Nanobody variants against the iron transporter FeoA

The binder covers a surface of FeoA, an iron transport protein from Nostocales, where helices and short loops lie beside β-strands. The patch mixes hydrophobic, polar and charged side chains.

Target sequence: MFEPFSVSGCSLSLLQPGEQGIIAFYQTQDQKILDQIHSAGIKIGTCITLEQRLPVLQIKVAGESLSLSQKVAQTIYVRIVDN

Starting nanobody: QVQLVESGGGLVQAGGSLRLSCAASGLTSSIIREAWFRRAPGKEREFVAAIYSSGTIMYYADSVKGRFTISRDHAKNTVSLQMNSLRPEDTAVYYCAASLSSGLTDRNSRGKPDYWGQGTRVTVSA

All structures and outcomes here are computed, and none is measured. Residues are numbered sequentially along each chain, not by an antibody scheme. Each design is made from the best one so far, called the template, and compared with it. The first template is the starting nanobody, which has no reliably modelled position on FeoA.

1. Is the I32V/L104V variant predicted to bind more strongly than the template? No, more weakly. The changes shorten hydrophobic side chains in the binding loops CDR1 and CDR3. Neither nanobody is placed reliably, so contacts cannot explain the loss, and the pair is dropped.

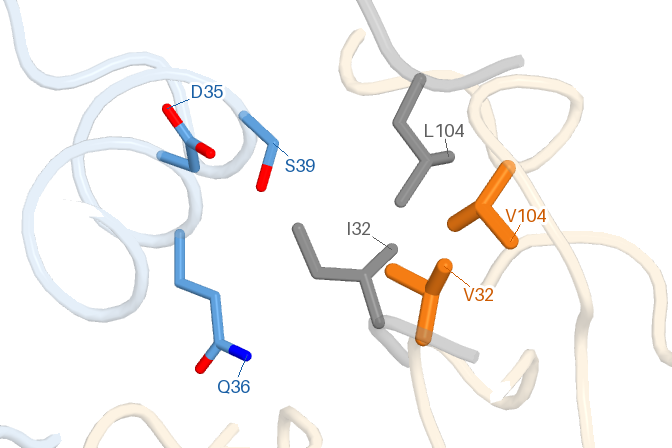
I32V/L104V near target Asp35, Gln36 and Ser39, with old side chains gray, new ones orange and target residues blue. Dashes in these pictures mark polar contacts in a single prediction; the text counts only contacts that most of the models share.

2. How does S54H affect binding? Unfavourably: predicted binding suffers. A small hydroxyl side chain in CDR2 gives way to a bulkier ring, but its surroundings are uncertain before and after. The template keeps Ser54.

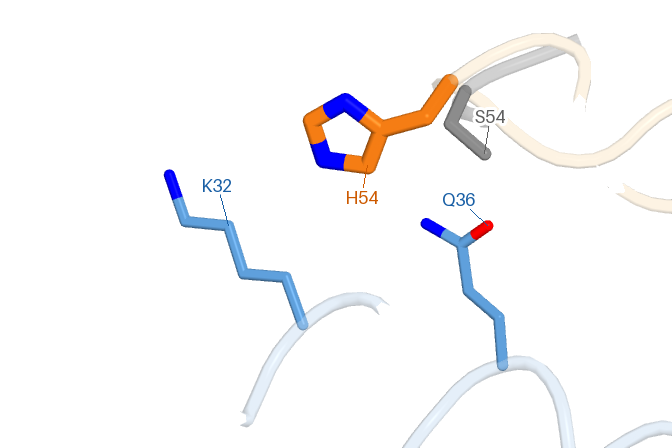
S54H beside target Lys32 and Gln36.

3. What happens to affinity when R107K is introduced? Computed affinity falls. Lysine preserves the positive charge in CDR3, so arginine's shape or hydrogen bonding may matter, though no dependable complex confirms this. Binder Arg107 stays.

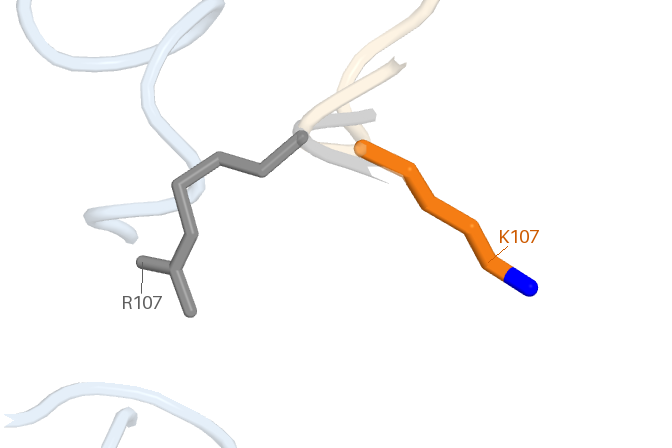
R107K, with the old binder laid onto the new pose and no target residue close enough to draw.

4. Is the R110S variant a stronger binder than the template? No, it is predicted to be about equivalent. Removing this CDR3 charge leaves the binding position unresolved, and the change is not kept.

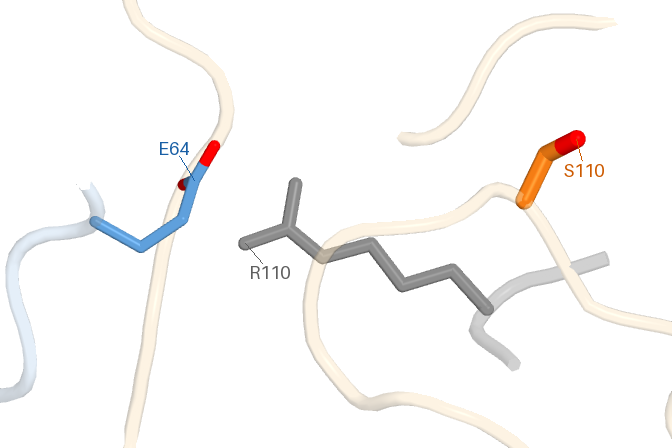
R110S near target Glu64.

5. What is the effect of I57L/R107M? It is unfavourable: modelled binding suffers. One change moves a side-chain branch in CDR2 and the other removes a charge in CDR3. There are no trustworthy contacts to divide the blame, and both are set aside.

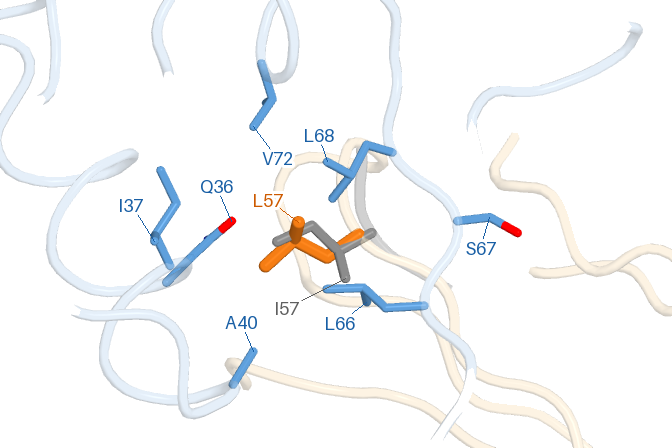
I57L among target Gln36, Ile37, Ala40 and Leu68.

6. What happens to affinity with M58F? Predicted affinity rises sharply, and the nanobody now takes a well-defined position. Its Phe58, in CDR2, rests against target Val56 and Ser67 and forms a backbone-to-backbone hydrogen bond with that serine. A rigid ring plausibly supports this strand pairing better than flexible methionine. This design becomes the template.

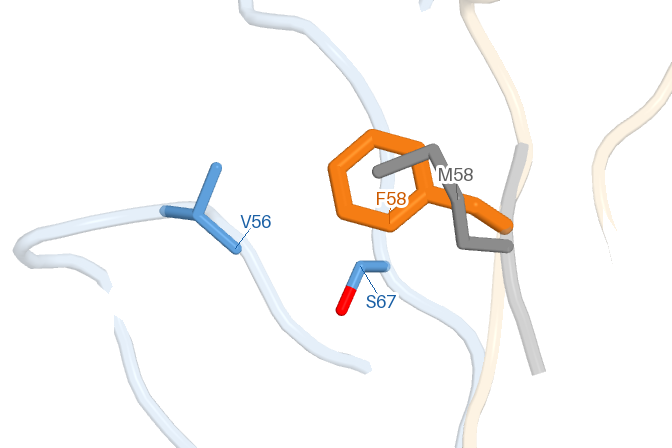
M58F beside target Val56 and Ser67.

7. Does the F58S variant bind more strongly than the template? No, it is predicted to be far weaker. Serine offers little to replace the ring that covers target Val56 and Ser67, which may be why the complex loses its definition. Binder Phe58 stays.

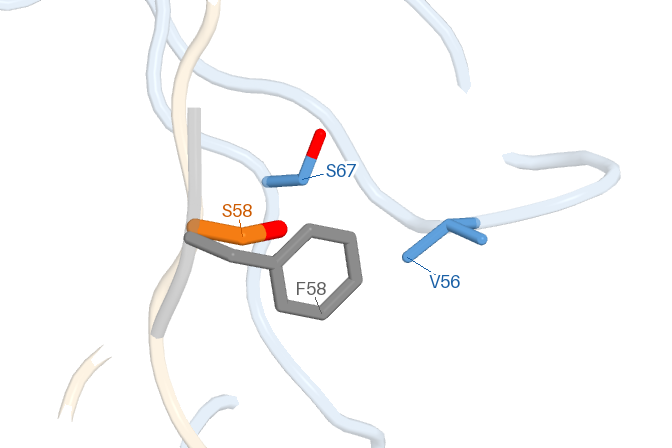
F58S beside target Val56 and Ser67.

8. How does F58L/T105R affect binding? Very unfavourably: computed binding suffers greatly. In the template, Phe58 lies against target Val56 and Ser67, while binder Thr105 only grazes target Lys43. The variant cannot be placed reliably and is dropped. Leucine may be a poor substitute for a flat ring, but the new CDR3 arginine could also contribute.

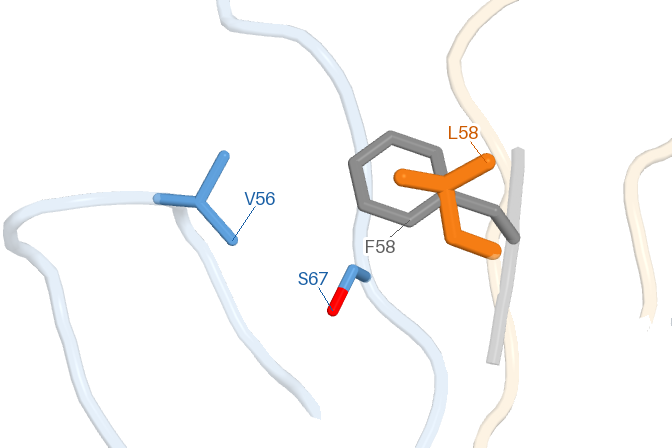
F58L near target Val56 and Ser67, with the variant laid onto the earlier design's pose.

9. What happens to affinity when I57T is introduced? Predicted affinity falls steeply. Binder Ile57 nestles among target Gln36, Ile37, Ala40 and Leu68, between helix and strand, whereas the threonine variant has no settled position. A smaller, polar side chain probably suits this mostly hydrophobic groove poorly. Isoleucine is retained.

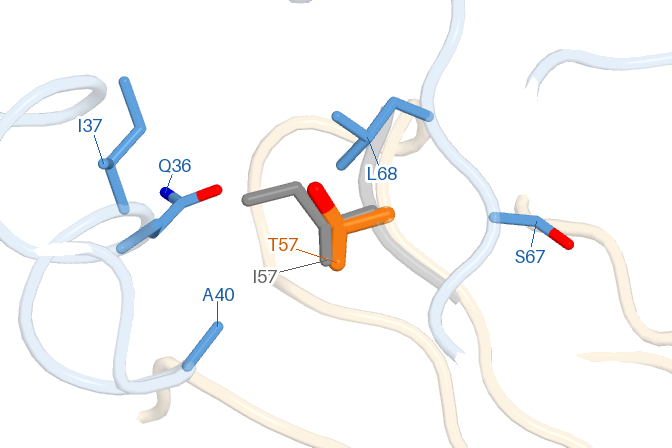
I57T near target Gln36, Ile37, Ala40 and Leu68, with the variant laid onto the earlier design's pose.

10. Is the Y59K variant a stronger binder than the template? No, it is modelled as far weaker. Binder Tyr59 leans on target Leu66, and with lysine the whole arrangement becomes uncertain. A flexible, charged chain likely covers leucine less well than an aromatic face does. The template keeps its tyrosine.

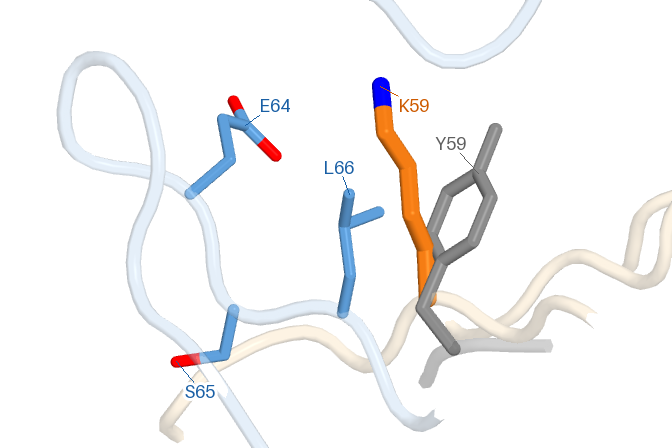
Y59K beside target Glu64, Ser65 and Leu66.

11. What is the effect of T56D on binding? It is strongly favourable: predicted binding improves greatly. Like threonine, binder Asp56 touches target Ser69 and Val72 and pairs its backbone with that of Ser69. It also adds a further hydrogen bond to this serine. Carboxylates are good acceptors, which may explain the gain. The change joins the template.

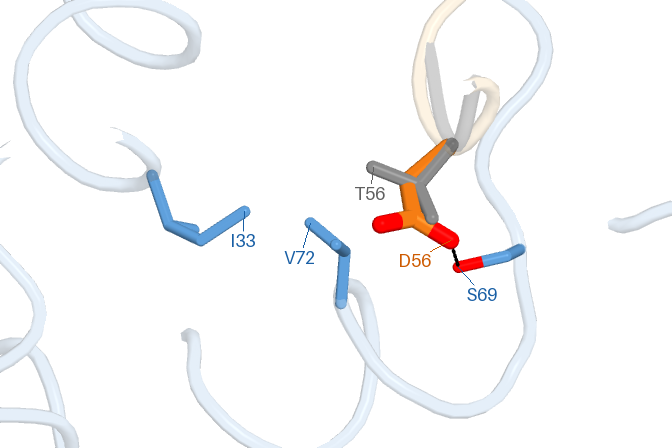
T56D among target Ile33, Ser69 and Val72.

12. What happens to affinity with I57P? Computed affinity falls sharply. Isoleucine's fit against target Gln36, Ile37, Ala40 and Leu68 gives way to an unresolved complex. Proline probably fills the groove poorly, and it may distort the backbone between binder Asp56 and Phe58, both of which bond to the target's backbone. It is not kept.

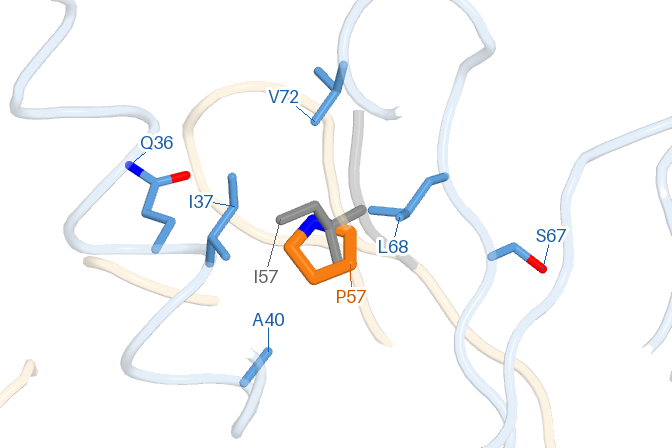
I57P among target Gln36, Ile37, Ala40 and Leu68.

13. Is the I32G/R110K variant predicted to bind more strongly than the template? Yes, more strongly. Binder Ile32 presses on target Asp35 and Gln36, whereas glycine only brushes Gln36. Binder Lys110 keeps arginine's salt bridge to target Glu64. Elsewhere, binder Arg33 gains a hydrogen bond to target Ser39, and binder Arg107 and Asn108 gain backbone bonds to target His38 and Ser39, respectively. Binder Tyr52 loses its bond to the Ser39 backbone, and the backbone of binder Ser54 loses one to target Gln36. Less bulk in CDR1 may let the loops resettle on the helix, but neither change is tested alone. Both are carried forward.

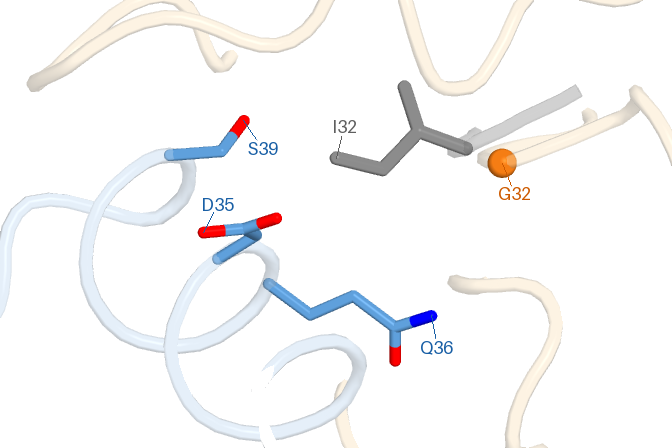
I32G beside target Asp35, Gln36 and Ser39.

14. How does Y52T affect binding? Very unfavourably: modelled binding suffers heavily. Binder Tyr52 lies across target Gln36, Ser39 and Ala40, hydrogen bonding to Ser39 and the Ala40 backbone. Threonine only bonds to Gln36. Binder Ile57 and Leu104 pick up some packing, but the recently gained bonds from Arg33, Arg107 and Asn108 disappear, suggesting that tyrosine helps position the neighbouring loops. The template is unchanged.

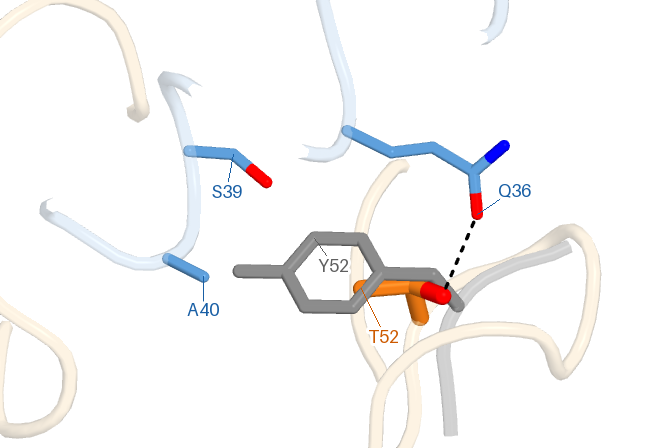
Y52T beside target Gln36, Ser39 and Ala40.

15. What happens to affinity when Y52F/N108S is introduced? Predicted affinity falls. Phenylalanine still covers target Gln36, Ser39 and Ala40 but, lacking the hydroxyl, makes none of tyrosine's hydrogen bonds. Binder Ser108 has no lasting contact, whereas asparagine bonds to target Ser39, and binder Arg33 and Arg107 also lose contacts. Either change could be weakening this polar network, and both are dropped.

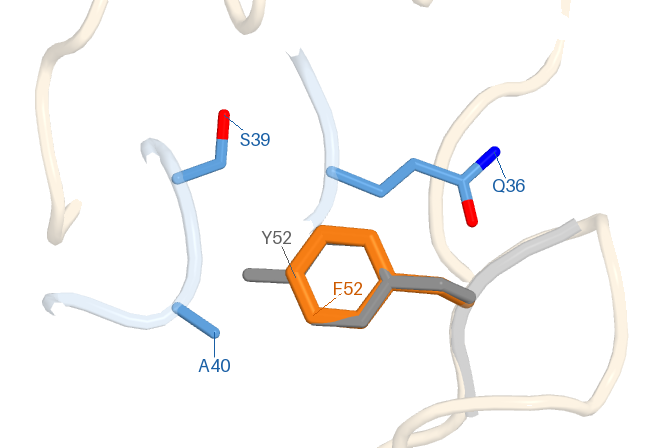
Y52F beside target Gln36, Ser39 and Ala40.

16. Is the F58A/T105R variant a stronger binder than the template? No, it is computed to be far weaker. Binder Ala58 keeps the backbone bond to target Ser67 but loses the packing on Val56 and Ser67. Binder Thr105 skims target His38 and Ser39, while arginine finds no steady partner. Nearby, binder Arg107 and Asn108 lose hydrogen bonds, although Arg107 now touches target Ser39. The missing ring is a likely cause, given F58S, but T105R is never tested alone. Neither change is kept.

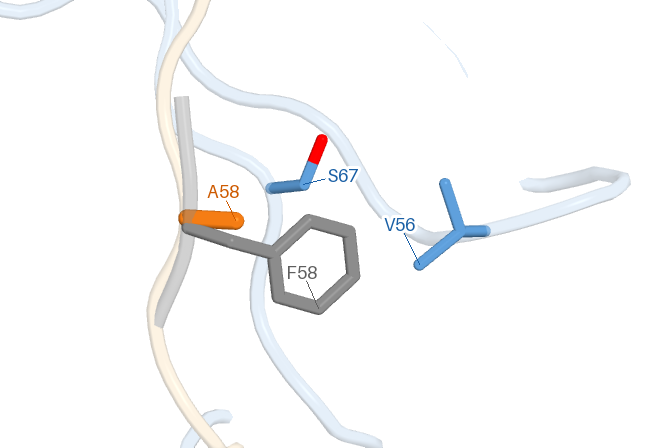
F58A beside target Val56 and Ser67.

17. What is the effect of Y52L? It is very unfavourable: predicted binding suffers greatly. Leucine touches only target Gln36, giving up tyrosine's packing and hydrogen bonds at Ser39 and Ala40. Binder Ile57 gains contact with target Ala40, but binder Arg33 and Arg107 lose their holds. Hydrophobic bulk alone appears insufficient here, and tyrosine stays.

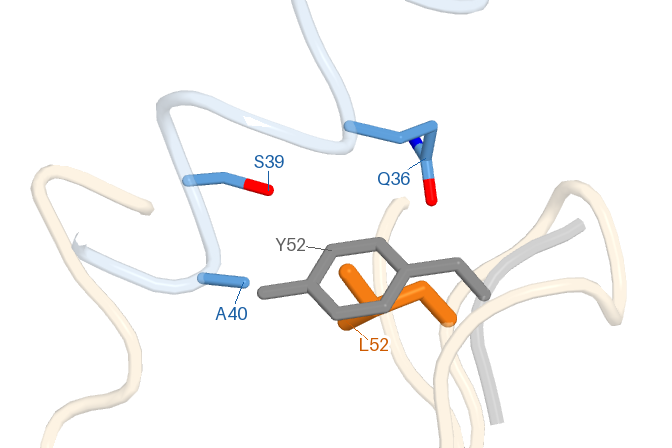
Y52L beside target Gln36, Ser39 and Ala40.

The best design overall is design 13, which carries I32G/T56D/M58F/R110K. It has a confidently modelled interface and is predicted to bind far better than the start.

Final sequence: QVQLVESGGGLVQAGGSLRLSCAASGLTSSIGREAWFRRAPGKEREFVAAIYSSGDIFYYADSVKGRFTISRDHAKNTVSLQMNSLRPEDTAVYYCAASLSSGLTDRNSKGKPDYWGQGTRVTVSA

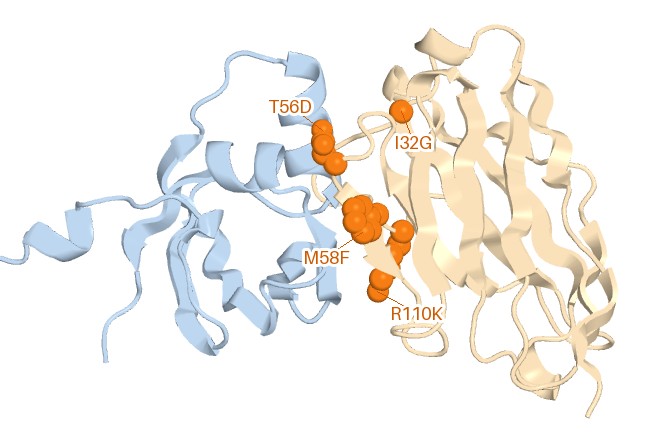
The whole final complex, with FeoA pale blue, the binder pale orange and side chains that differ from the start as orange spheres.

The predictions favour a binder whose CDR2 pairs with the target's backbone at Ser67 and Ser69 and fills the space beside the helix. Binder position 57 suits hydrophobic isoleucine, against target Ile37 and Leu68. Positions 58 and 59 suit aromatic rings, phenylalanine on target Val56 and tyrosine on target Leu66. Binder position 56 favours aspartate, which bonds to target Ser69 and, in the final model, forms a salt bridge with target Lys71. Position 52 favours tyrosine, whose ring and hydroxyl engage the helix around target Ser39.

Around this core, the favoured design has binder Arg107, Asn108 and Ser109 bonding to the target's backbone at His38 and Ser39. It also has glycine at binder position 32 and lysine at 110, facing target Glu64, though these are supported only as a pair. The predictions argue against non-aromatic replacements at binder positions 52, 58 and 59, threonine or proline at 57 and, on the less certain evidence of the starting nanobody, histidine at 54 or lysine at 107.